User: How can an antibody grip a mostly polar patch of helices and a loop, where lysines and arginines lie among acids and amides, with just a couple of aromatic rings? The target is a DUF4325 domain-containing protein from Neisseriales, possibly a single domain of it.

Target: MVTISVASKVKEAYTYENGRTVFNAINNEFEKGNDVELSFDGFTVIPSSFANGCFVVLLEKYGFDRIKQNLKIIHSTKQINQMIKSRLEFENVRINQM

Starting antibody Fv: VH: QVQLQESGPGLVAPSQSLSITCTVSGFSLTLYSVNWVRQPPGKGLEWLGMIFTDGDSSYNSALKSRLSISKDNSKSQVFLKMNSLHTDDTARYYCARSFNRAFDYWGQGTTLTVSS VL: DIVLTQSPASLSASVGETVTITCRASGNINGKLAWYQQKQGKSPQLLVYYASKLADGVPSRFSGSGSGTQYSLKINSLQPEDFGSYYCQHHKSGTITFGGGTKLEIK

Expert: Polar groups give up water on binding, so each buried one needs a well-placed partner. The structures and binding changes discussed here are all computed, and none is measured. HC and LC mark the antibody's heavy and light chains, and residues without either label are the target's. Numbering runs sequentially along each chain.

User: Is any binding penalty predicted from HC D54E?

Expert: Yes, a penalty. HC Asp54, in CDR-H2, only grazes target Asn28, and the glutamate variant has no reliable pose. The charge is unchanged, so the extra length may be the trouble, though that is an inference.

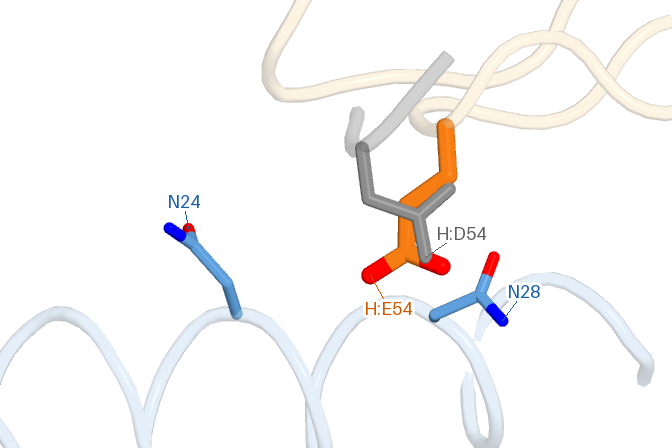
HC D54E near target Asn24 and Asn28, with the old side chain gray, the new one orange and target residues blue. Only one of the repeated predictions is pictured each time, with dashes for its possible hydrogen bonds; a bond that most other predictions lack is treated as absent in the text.

User: Consider HC L31P. Does it raise, lower or preserve predicted binding?

Expert: It lowers it sharply. HC Leu31, in CDR-H1, rests on target Phe23 while its backbone hydrogen-bonds to Asn27 and Lys61. The proline variant cannot be placed with confidence. Proline has less reach and constrains the backbone, which could disturb both kinds of contact.

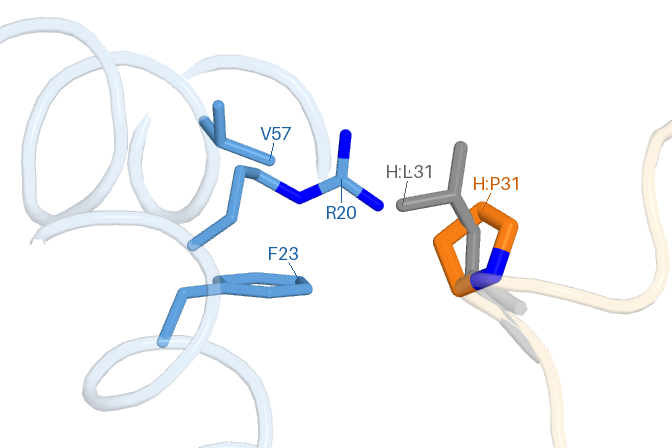
HC L31P laid onto the earlier design's pose, with target Arg20, Phe23 and Val57.

User: Is HC R101K expected to gain or lose affinity?

Expert: It is predicted to lose a great deal. HC Arg101, in CDR-H3, lies against target Gly33, hydrogen-bonds to its backbone and forms a salt bridge with Asp35, despite the like charge of Arg66 nearby. Lysine gives no dependable pose. It keeps the charge, but probably cannot serve both partners as the broad guanidinium group does.

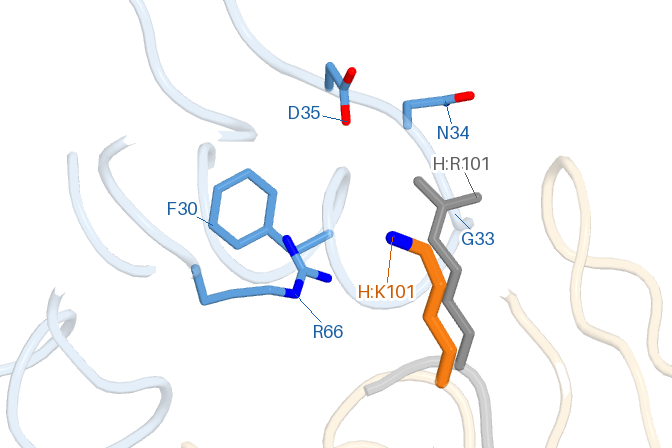
HC R101K with target Phe30, Gly33, Asn34, Asp35 and Arg66.

User: Does HC Y32N improve modelled binding, or is it a liability?

Expert: It's a liability. HC Tyr32, in CDR-H1, packs against target Lys61, and with asparagine the pose is uncertain. A small amide likely makes a poor substitute for a ring alongside lysine's long hydrocarbon chain.

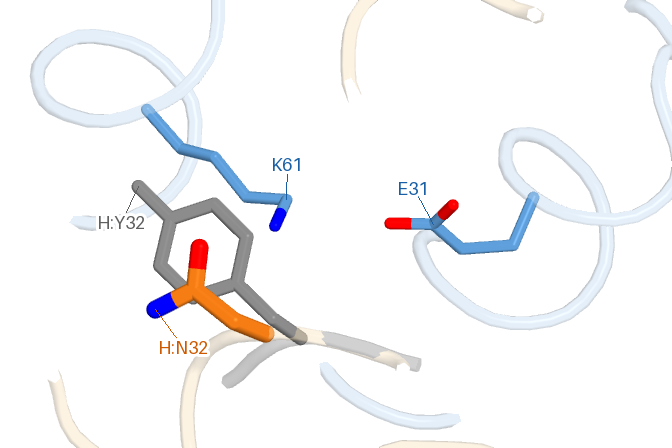
HC Y32N with target Glu31 and Lys61.

User: Where does HC F99R land relative to the best design so far?

Expert: Far below it in the predictions. HC Phe99, in CDR-H3, makes only glancing contact with target Lys61, and no trustworthy pose emerges for arginine. A positive charge beside that lysine may be unwelcome, or the loop may need phenylalanine's shape.

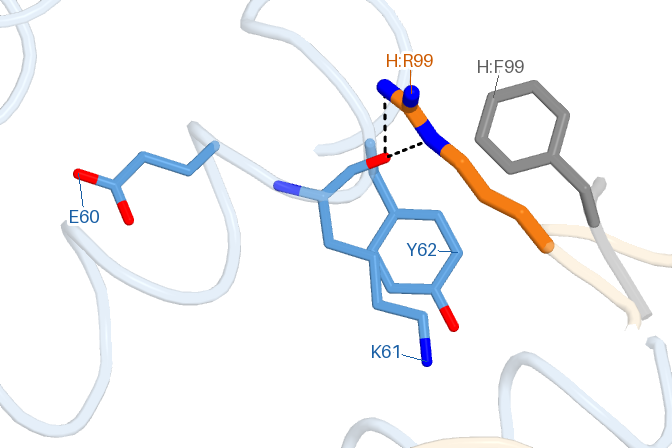
HC F99R with target Glu60, Lys61 and Tyr62.

User: Does HC D54L carry a predicted penalty?

Expert: Yes, a large one. The aspartate's light touch on target Asn28 gives way to an unsettled pose. Leucine is similar in size but has no polar group, so together with glutamate it suggests that this position needs to be both short and polar.

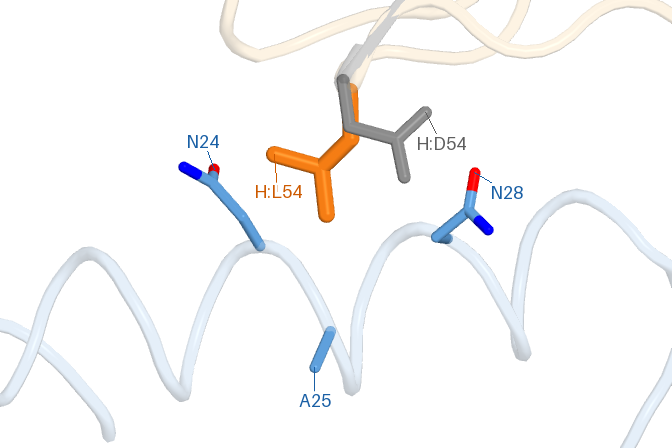
HC D54L laid onto the earlier design's pose, with target Asn24, Ala25 and Asn28.

User: Consider HC F52L. What happens to computed binding?

Expert: It falls. HC Phe52, in CDR-H2, sits against target Asn28, Glu31 and Lys32, whereas the leucine variant has no convincing placement. Leucine is also hydrophobic, so the flat ring may be what matters.

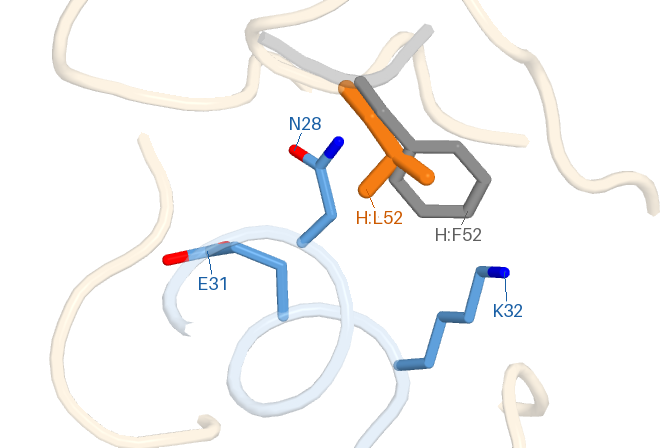
HC F52L with target Asn28, Glu31 and Lys32.

User: Does HC N100D gain or lose predicted affinity?

Expert: Neither, as it comes out about level. HC Asn100, in CDR-H3, brushes target Tyr62 and Arg66. Aspartate packs against Arg66 and forms a salt bridge with it, but the cost of stripping water from the charges may cancel the benefit. The starting design remains the best design so far.

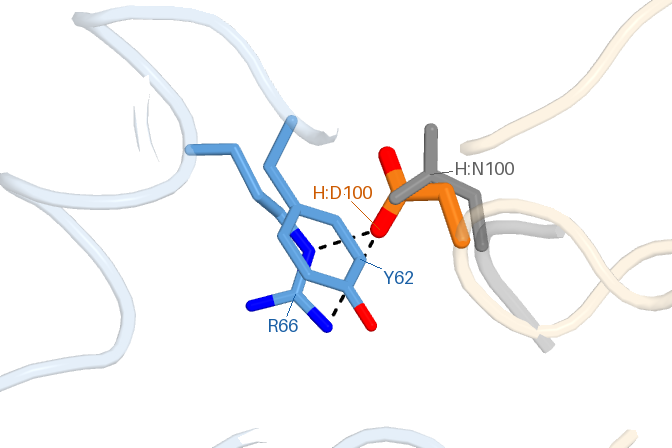
HC N100D with target Tyr62 and Arg66.

User: Is HC S98N an improvement or a liability?

Expert: It greatly improves predicted binding. HC Ser98, in CDR-H3, hardly reaches target Glu31, while the longer asparagine hydrogen-bonds to it. HC Ser33 also gains a hydrogen bond to the Glu31 backbone, although HC Phe52 stops packing on that residue. Fuller hydrogen bonding around the glutamate plausibly explains the gain. The edit is carried forward.

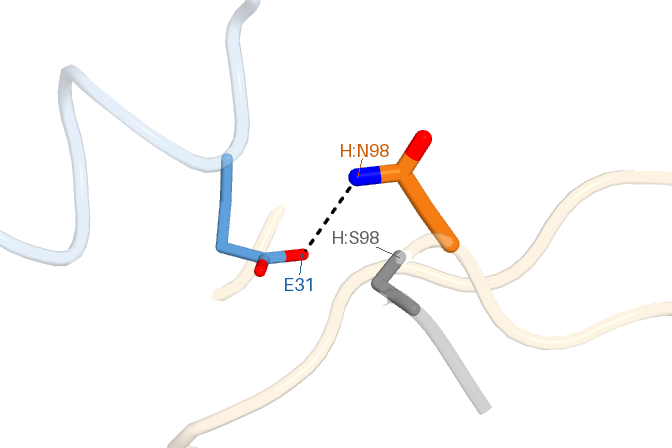
HC S98N with target Glu31.

User: Where does HC D54Y land against the best design so far?

Expert: It is predicted to fall far below. In the design with HC Asn98, HC Asp54 forms a salt bridge with target Lys32. Tyrosine cannot make that ion pair and leaves the pose in doubt. Its bulk again fits a preference for something short and polar.

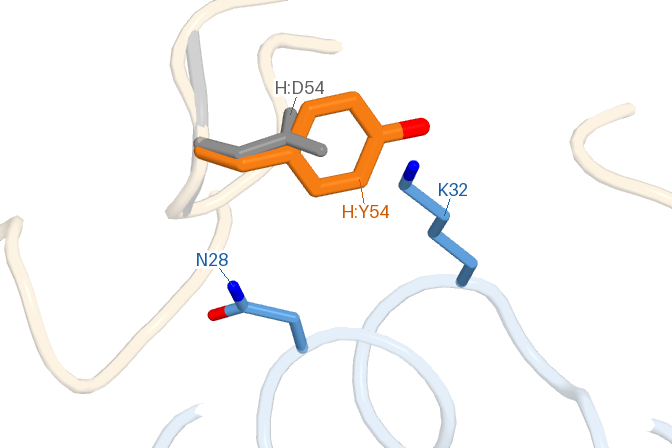
HC D54Y laid onto the earlier design's pose, with target Asn28 and Lys32.

User: Any predicted binding penalty from HC N100E?

Expert: Yes, a heavy one. Where asparagine skims target Tyr62 and Arg66, glutamate packs and forms a salt bridge with Arg66, but HC Ser33 loses its bond to the Glu31 backbone. The longer side chain may shift the antibody. Aspartate made the same bridge at no cost, though before HC S98N, so the comparison is imperfect.

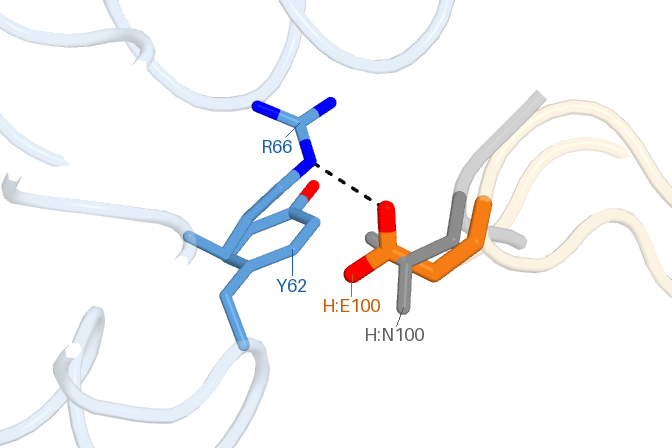
HC N100E with target Tyr62 and Arg66.

User: Consider HC N100Y. Is binding expected to rise, fall or hold?

Expert: It is expected to fall steeply. Unlike asparagine, tyrosine packs on target Tyr62 and Arg66 and hydrogen-bonds to the Tyr62 backbone, and HC Phe52 regains contact with Glu31. However, HC Phe99 comes away from Lys61 and Tyr62, and HC Ser33 again loses its bond to the Glu31 backbone. Larger residues here seem to make contacts at the expense of others.

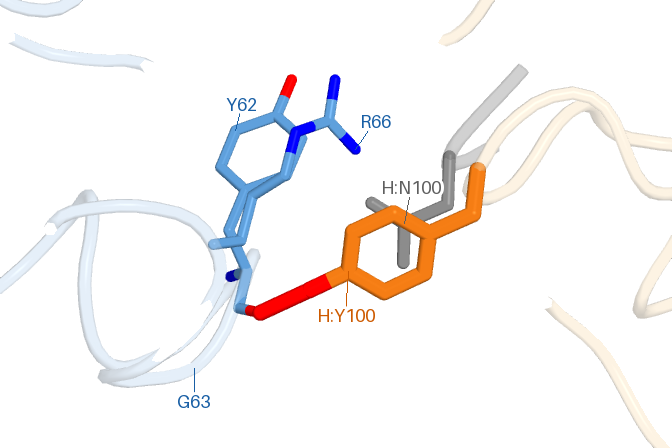
HC N100Y with target Tyr62, Gly63 and Arg66.

User: Does HC S33V lose or gain affinity?

Expert: It loses much of its predicted affinity. HC Ser33, in CDR-H1, uses its hydroxyl and backbone to hydrogen-bond with target Glu31, reaching both side chain and main chain. The valine variant has no secure pose, probably because a branched hydrocarbon replaces the hydroxyl right beside an acid.

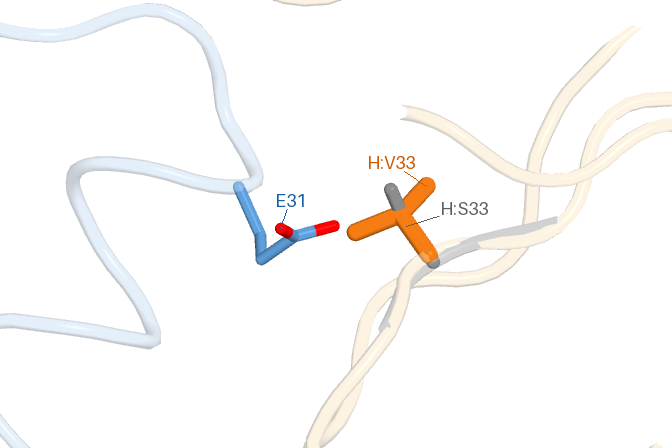
HC S33V laid onto the earlier design's pose, with target Glu31.

User: Does HC F52H help modelled binding or hinder it?

Expert: It helps. Histidine packs on target Lys32 as phenylalanine did, and the difference appears nearby. HC Asp54 gives up its salt bridge with Lys32 and settles against Asn28, hydrogen-bonding through both backbone and side chain. A smaller, polar ring may let the loop sit closer while keeping the flat face that leucine lacked. This edit joins HC S98N.

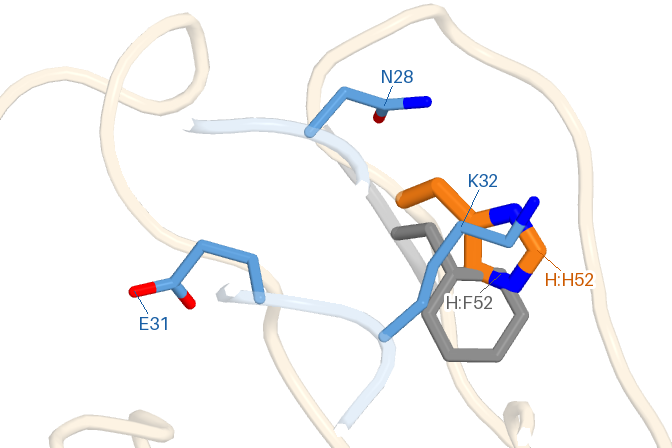
HC F52H with target Asn28, Glu31 and Lys32.

User: Where does LC S93N land relative to the best design so far?

Expert: Above it, by prediction. LC Ser93, in CDR-L3, has a backbone-to-backbone hydrogen bond with target Lys32 and a side-chain bond to Asn34. Asparagine keeps both, packs on Asn34 and adds a bond to it from its own backbone. The larger amide apparently fits this target loop more closely, and it is kept.

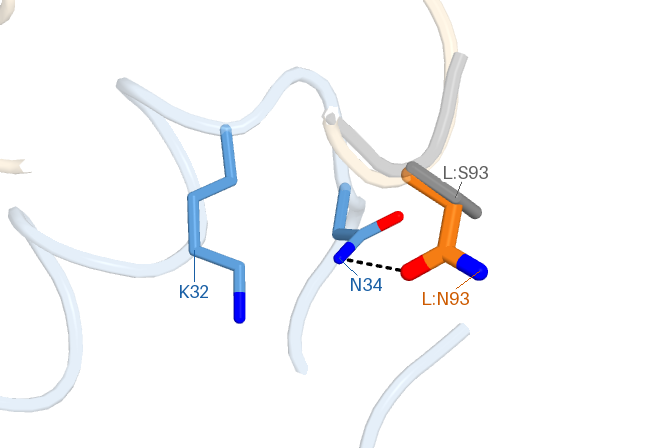
LC S93N with target Lys32 and Asn34.

User: Is there a predicted penalty from HC F99W?

Expert: Yes, a severe one. In the current design HC Phe99 packs on target Lys61 and Tyr62, but tryptophan holds no consistent contact with the target. LC Lys53 also ends up near the like-charged Arg66. With arginine faring badly too, the space may be too tight for anything longer or wider than phenylalanine.

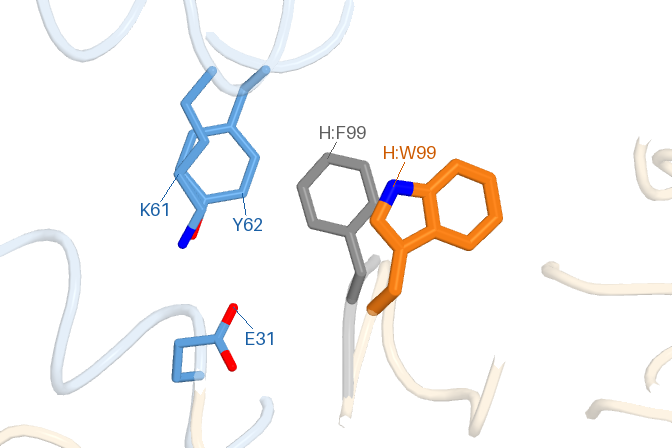
HC F99W with target Glu31, Lys61 and Tyr62.

User: Consider HC L31Y. Does it raise, lower or preserve predicted binding?

Expert: It lowers it. Tyrosine retains leucine's packing on target Phe23 and the backbone bonds to Asn27 and Lys61, and it adds packing and a hydrogen bond with Arg20. The contacts do not explain the decline. HC Leu31 stays.

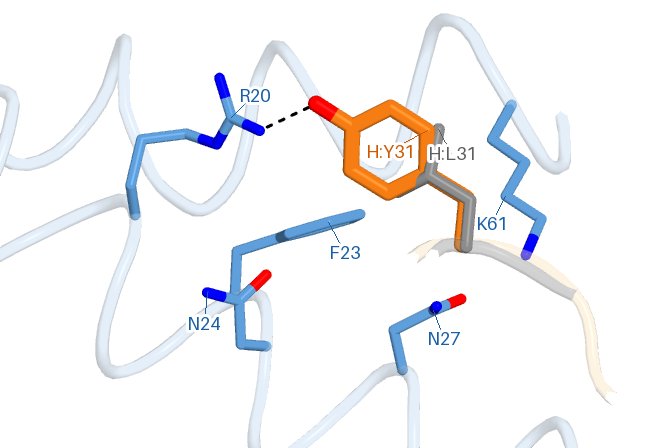
HC L31Y with target Arg20, Phe23, Asn24, Asn27 and Lys61.

User: Which design is best overall?

Expert: The one carrying HC S98N/F52H and LC S93N. It is predicted to bind far better than the start, and its interface is modelled with confidence.

Final design: VH: QVQLQESGPGLVAPSQSLSITCTVSGFSLTLYSVNWVRQPPGKGLEWLGMIHTDGDSSYNSALKSRLSISKDNSKSQVFLKMNSLHTDDTARYYCARNFNRAFDYWGQGTTLTVSS VL: DIVLTQSPASLSASVGETVTITCRASGNINGKLAWYQQKQGKSPQLLVYYASKLADGVPSRFSGSGSGTQYSLKINSLQPEDFGSYYCQHHKNGTITFGGGTKLEIK

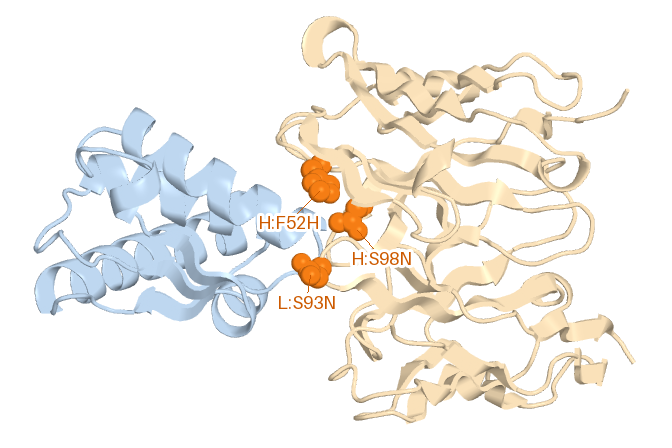
The whole final complex, with the target pale blue, the antibody pale orange and side chains that differ from the start as orange spheres.

User: What does this target want from a binder?

Expert: The predictions favor compact polar side chains around the end of the target helix bearing Asn28, Glu31 and Lys32, and along the loop that follows. HC Ser33 and HC Asn98 hydrogen-bond to Glu31, while HC Thr53 and HC Asp54 engage Asn28. HC His52 lays a small ring on Lys32, whose backbone is held by LC His91, LC Asn93 and LC Gly94. LC Asn93 also meets Asn34, HC Arg101 spans Gly33 and Asp35, and LC Lys32 pairs with Asp35 too.

Beside this network, they favor the original packing residues: HC Leu31 on Phe23, HC Tyr32 on Lys61, and HC Phe99 on Lys61 and Tyr62. LC Tyr50 covers Arg66 and bonds to Asn70, though no step tests it.

They disfavor extra length or bulk at HC positions 54, 99 and 100, hydrophobic replacements for HC Ser33 or HC Asp54, proline or tyrosine at HC 31, loss of the rings at HC 32 and 52, and lysine for HC Arg101. New salt bridges to Arg66 bring no predicted gain, so the predictions favor completing the hydrogen bonds around target Asn28, Glu31 and Asn34 over reaching for further charges.